Designing a minibinder against a bacterial IS3/IS911 family transposase

The target is a bacterial transposase of the IS3/IS911 family.

Target sequence: MSKKRTKYTSTFKTKLVLELLQNKSTLVQIASKHNILSQNLQNWKKTFLANAEIAMEPPRQLKNTKKSLLNHKSKMNA

Starting binder sequence: SAPMLALLFYLMGKIYNSIRARKAAAKVAGKEERRKIQKEMRKAKSLVSIMLALAKEENVPMSEEQKRFVKKVEKLLGEPN

All structures and binding effects described here are computed rather than measured.

Q: Binder Met51, in helix 2, rests against target Phe48. What happens on mutating methionine 51 to leucine?

A: Predicted affinity increases, and this variant becomes the parent, the design on which further mutations are made. Leu51 only grazes target Thr14 and Leu18, while binder Ile50 gains contact with target Thr11. The shorter side chain may let the helix settle more favorably.

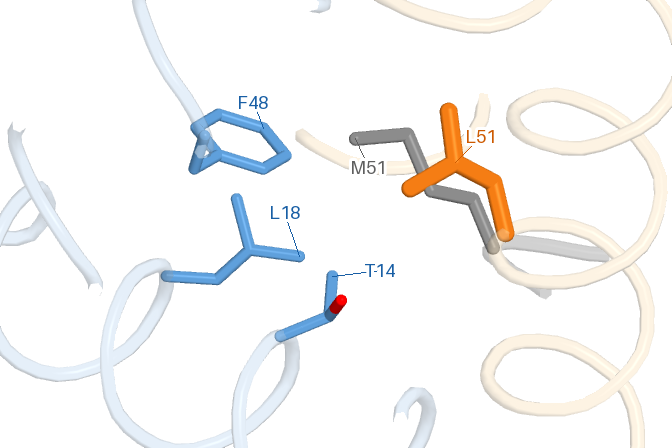
Methionine 51 to leucine, with the old side chain in gray, the new one in orange, and target Thr14, Leu18 and Phe48 in blue. These views use one predicted model apiece and draw its polar contacts as dashes; the discussion ignores those that don't recur across predictions.

Q: In binder helix 1, Lys14 touches target Met56, and Arg22 hydrogen-bonds to the backbone of target Ile54 and Glu57. How does lysine 14 to tyrosine fare together with arginine 22 to tyrosine?

A: The pair is predicted to be strongly deleterious, so the parent stays. No reliable bound arrangement emerges. Tyrosine may be unable to reproduce arginine's backbone bonds, but either mutation could be responsible.

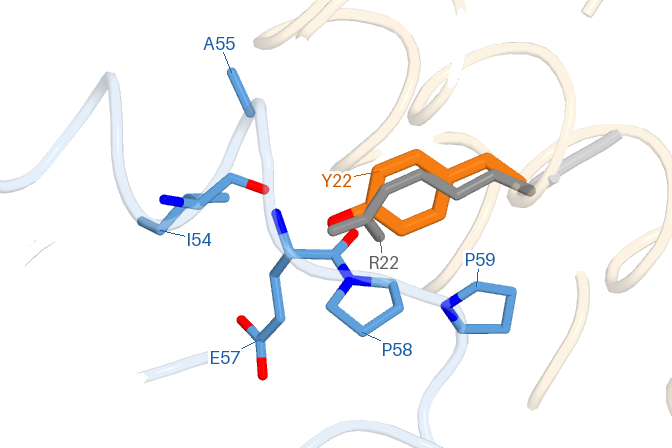
Arginine 22 to tyrosine, overlaid on the parent's pose beside target Ile54, Ala55 and Glu57.

Q: Leu54, in binder helix 2, sits against target Thr11, Thr14 and Lys15. What does leucine 54 to tryptophan do?

A: The variant is expected to be a far weaker binder and is dropped. It cannot be placed on the target with confidence, plausibly because the large indole ring does not fit where leucine does.

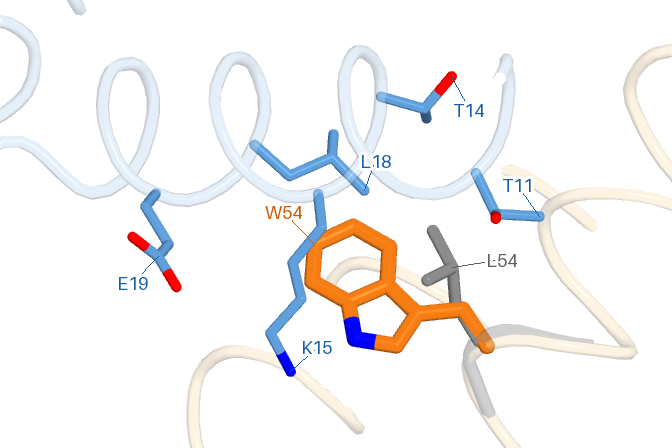
Leucine 54 to tryptophan, overlaid on the parent's pose near target Thr11, Thr14 and Lys15.

Q: Binder Arg22 donates hydrogen bonds to the target backbone at Ile54 and Glu57. What follows from arginine 22 to lysine?

A: This design is predicted to bind more tightly and becomes the parent. Lys22 keeps those bonds, and binder Glu33 now touches target Arg60. Lysine's compact charged tip may suit the backbone carbonyls better, though the contacts do not clearly explain the gain.

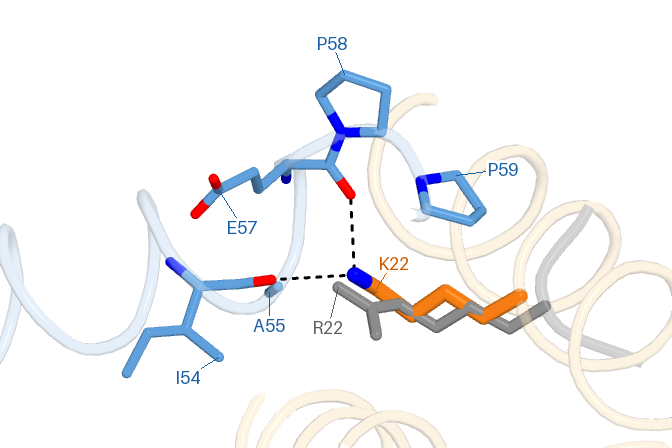
Arginine 22 to lysine, with target Ile54, Ala55 and Glu57.

Q: Leu47, in binder helix 2, lies against target Phe48 and Ala52. What is the effect of leucine 47 to alanine?

A: Predicted affinity decreases sharply, and the parent is kept. The binding mode becomes uncertain. A methyl group is probably too small to cover this hydrophobic patch.

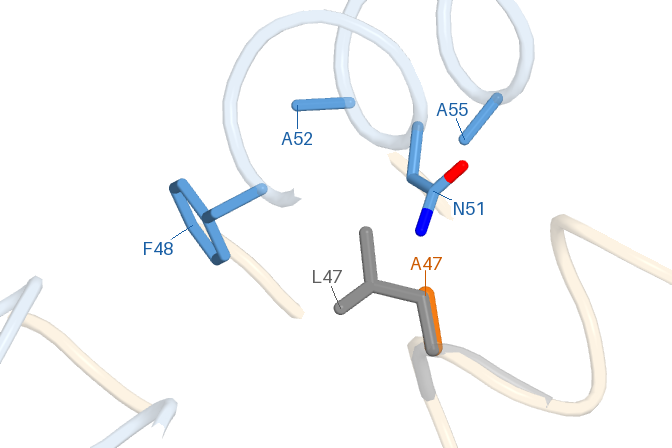
Leucine 47 to alanine, superimposed on the parent's pose with target Phe48 and Ala52.

Q: In binder helix 1, Ile15 contacts target Ala55 and Met56, while Ser18 bonds to the Ala55 backbone and touches Met56. What about isoleucine 15 to leucine with serine 18 to tyrosine?

A: The variant is predicted to bind much more weakly and is set aside. It yields no convincing complex. Tyrosine may crowd a spot where serine approaches the target backbone, although the changed branching at position 15 could also matter.

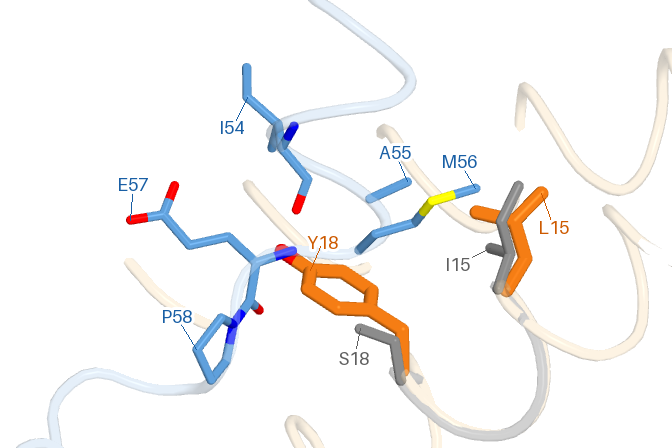
Serine 18 to tyrosine and isoleucine 15 to leucine, placed on the parent's pose near target Ala55, Met56 and Glu57.

Q: In binder helix 2, Glu40 contacts target Ile54 and forms a salt bridge with target Arg60, while Lys43 only brushes Ile54. What comes of glutamate 40 to aspartate plus lysine 43 to isoleucine?

A: Together they are predicted to be beneficial, and both enter the parent. Asp40 preserves glutamate's contacts, and Ile43 nestles against target Asn51 and Ile54. Binder Lys22 gains a bond to the backbone of target Ala55, while binder Glu33 leaves target Arg60. Better nonpolar packing is a plausible reason, but neither mutation can be credited alone.

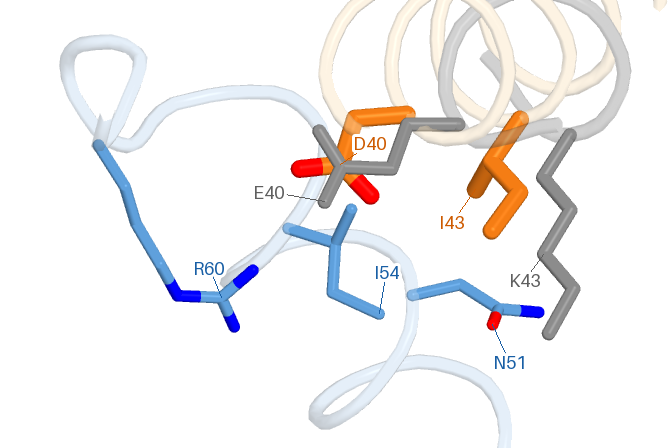
Glutamate 40 to aspartate and lysine 43 to isoleucine, with target Asn51, Ile54 and Arg60.

Q: Binder Lys14 meets target Met56, and binder Ile43 meets target Asn51 and Ile54. How do lysine 14 to leucine and isoleucine 43 to leucine fare together?

A: The combination is predicted to be neutral, leaving the parent in place. Each leucine keeps its predecessor's partners, suggesting that these contacts need a hydrocarbon surface more than one exact shape.

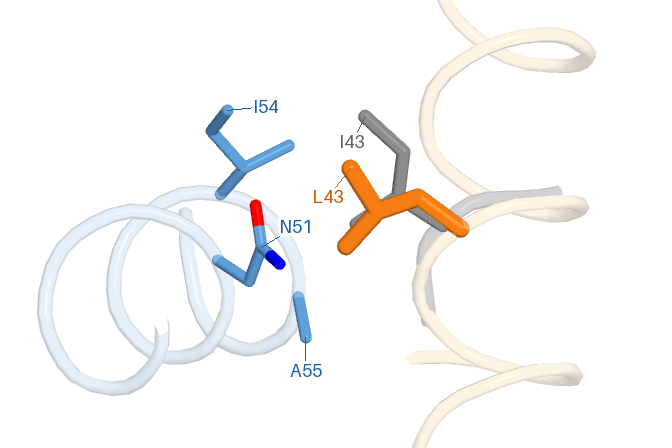
Isoleucine 43 to leucine, beside target Asn51, Ile54 and Ala55.

Q: In the parent, Ser18 bonds to the backbone of target Ala55 and Glu57 and touches Met56, while Ile43 contacts target Asn51 and Ile54. What results from serine 18 to leucine with isoleucine 43 to serine?

A: A much weaker binder is expected, and neither mutation is kept. No dependable placement is found. Leucine's side chain cannot hydrogen-bond, and serine offers little nonpolar surface, so either loss or both may be to blame.

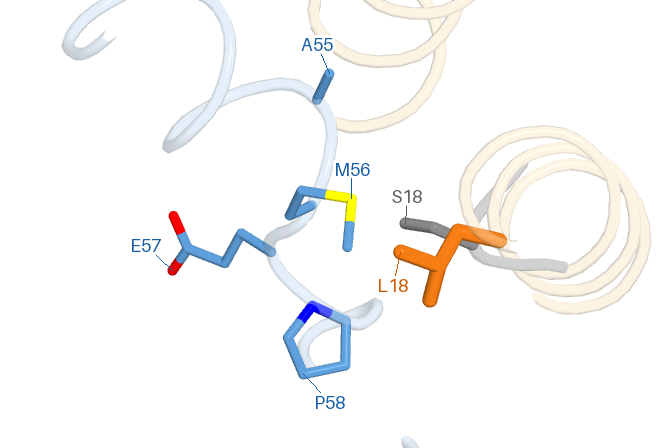
Serine 18 to leucine, with target Ala55, Met56 and Glu57.

Q: Val28, in binder helix 1, has no consistent contact with the target. Does valine 28 to glycine change anything?

A: Predicted affinity stays about the same, and the parent retains valine. Gly28 also lacks a steady partner, so this position probably contributes little to the interface.

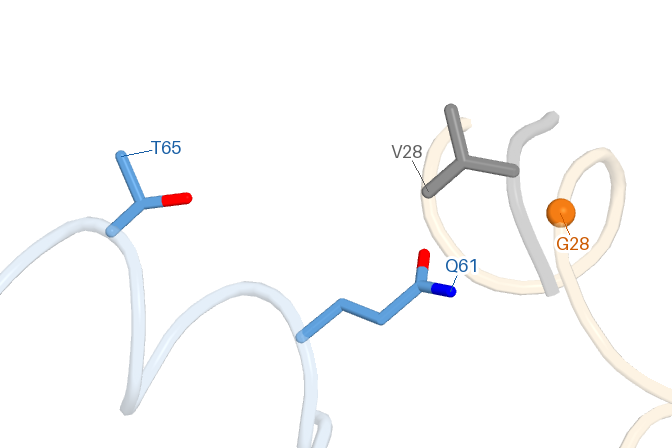
Valine 28 to glycine, shown with target Gln61 and Thr65.

Q: Binder Lys14 lies along target Met56. What happens with lysine 14 to methionine?

A: The variant is predicted to bind about as tightly as the parent and is not adopted. Met14 keeps the same contact. As with leucine here, losing the positive charge seems to matter little.

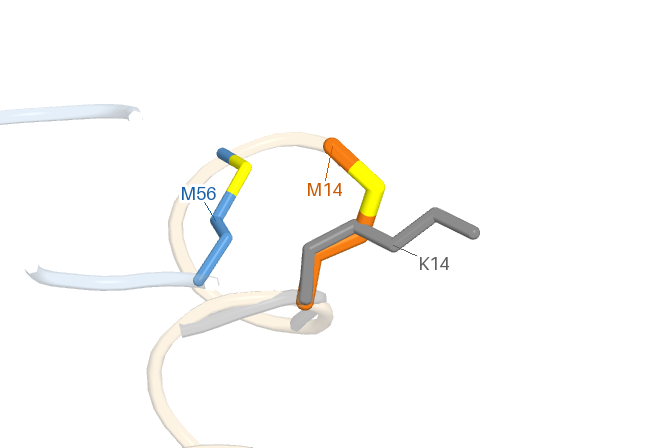
Lysine 14 to methionine, next to target Met56.

Q: In binder helix 2, Ile50 covers target Ser10, Thr11 and Thr14, and Glu57 skims Thr11. What is the effect of isoleucine 50 to glutamine with glutamate 57 to serine?

A: Predicted affinity decreases, so the parent stands. Gln50 still touches target Ser10 and hydrogen-bonds to Thr14 but loses Thr11, and Ser57 makes no lasting contact. The new bond may not repay the lost nonpolar packing, though the trial does not separate the mutations.

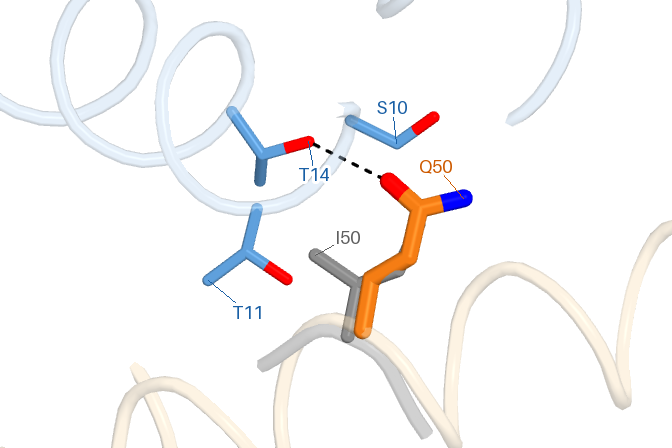
Isoleucine 50 to glutamine, with target Ser10, Thr11 and Thr14.

Q: Ala25, in binder helix 1, touches target Pro59. How does alanine 25 to glutamine compare?

A: It is predicted to be neutral and is not carried forward. Gln25 keeps target Pro59 and also reaches Gln61, but the added contact apparently brings little net benefit.

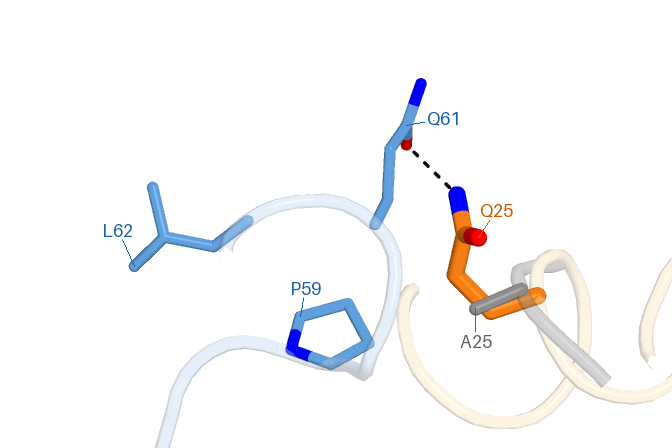
Alanine 25 to glutamine, near target Pro59, Gln61 and Leu62.

Q: Binder Glu57 makes only glancing contact with target Thr11. What does the charge reversal of glutamate 57 to lysine do?

A: Expected binding is essentially unchanged, and the parent remains. Lys57 is just as marginal against target Thr11, which suggests that charge matters little here.

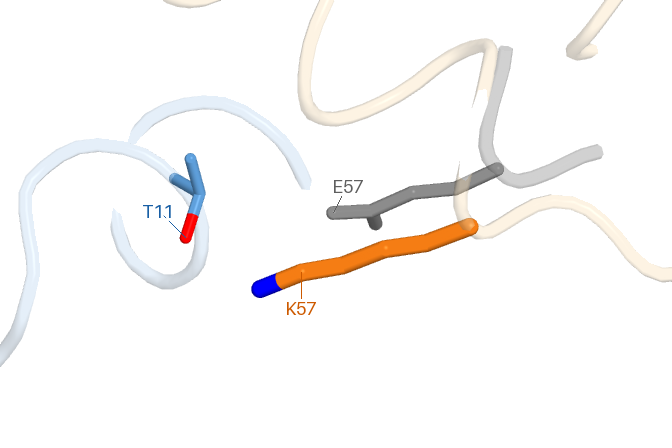
Glutamate 57 to lysine, with target Thr11.

Q: Ala21, in binder helix 1, rests on target Pro59. What follows from alanine 21 to methionine?

A: Predicted affinity holds roughly level, so alanine stays. Met21 contacts the same proline, and its extra length seems to find no further partner.

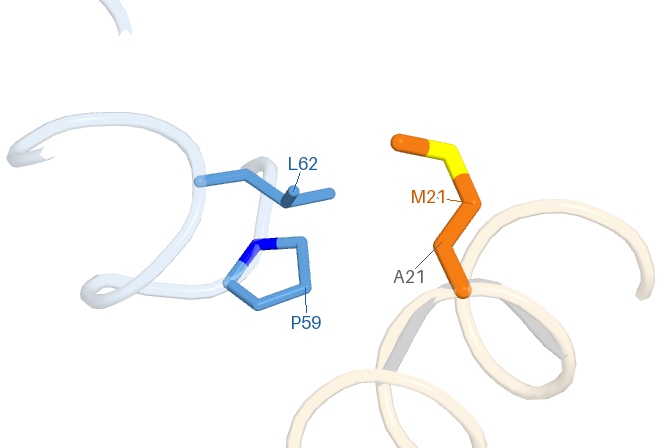
Alanine 21 to methionine, beside target Pro59 and Leu62.

Q: Binder Leu54 fits among target Thr11, Thr14 and Lys15. How does leucine 54 to glutamine fare?

A: The mutation is predicted to be highly deleterious and is discarded. Gln54 retains only target Lys15, and a new contact between binder Leu8 and target Leu18 does not compensate. Taken with the tryptophan result, this suggests that the site needs both moderate size and nonpolar character.

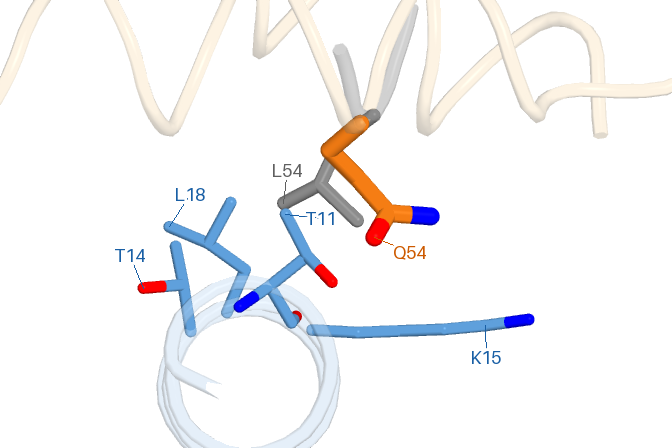
Leucine 54 to glutamine, with target Thr11, Thr14, Lys15 and Leu18.

The best design of the series combines methionine 51 to leucine, arginine 22 to lysine, glutamate 40 to aspartate and lysine 43 to isoleucine. Its interface is modelled with confidence, and it is predicted to bind far more tightly than the starting design.

Final binder sequence: SAPMLALLFYLMGKIYNSIRAKKAAAKVAGKEERRKIQKDMRIAKSLVSILLALAKEENVPMSEEQKRFVKKVEKLLGEPN

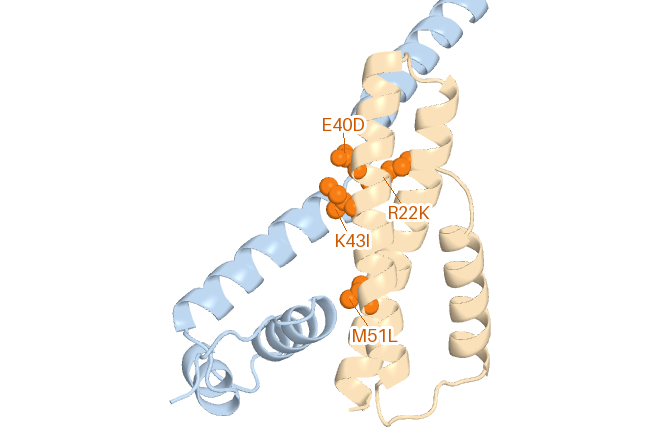
The whole final complex, with the target in pale blue, the binder in pale orange and side chains that differ from the start as orange spheres.

On binder helix 2, the predictions favor medium-sized aliphatic side chains. The clearest cases are Leu47 against target Phe48 and Ala52, and Leu54 against target Thr11, Thr14 and Lys15. Leucine is preferred to methionine at binder position 51. Paired mutations also support isoleucine at 50, isoleucine or leucine at 43, and aspartate at 40 opposite target Arg60.

On binder helix 1, they favor hydrogen-bond donors facing the target backbone at Ile54, Ala55 and Glu57: a small serine at 18, and lysine over arginine at 22. Binder Met4, Leu7 and Ile15 add nonpolar contacts, though none is tested alone. Binder positions 14, 21, 25, 28 and 57 tolerate the single mutations tried, without predicted gain.

The predictions argue against shrinking binder Leu47 to alanine or making Leu54 bulky or polar. Less certainly, because the mutations come in pairs, they disfavor large side chains at 18, tyrosine at 22, and polar replacements at 43 and 50.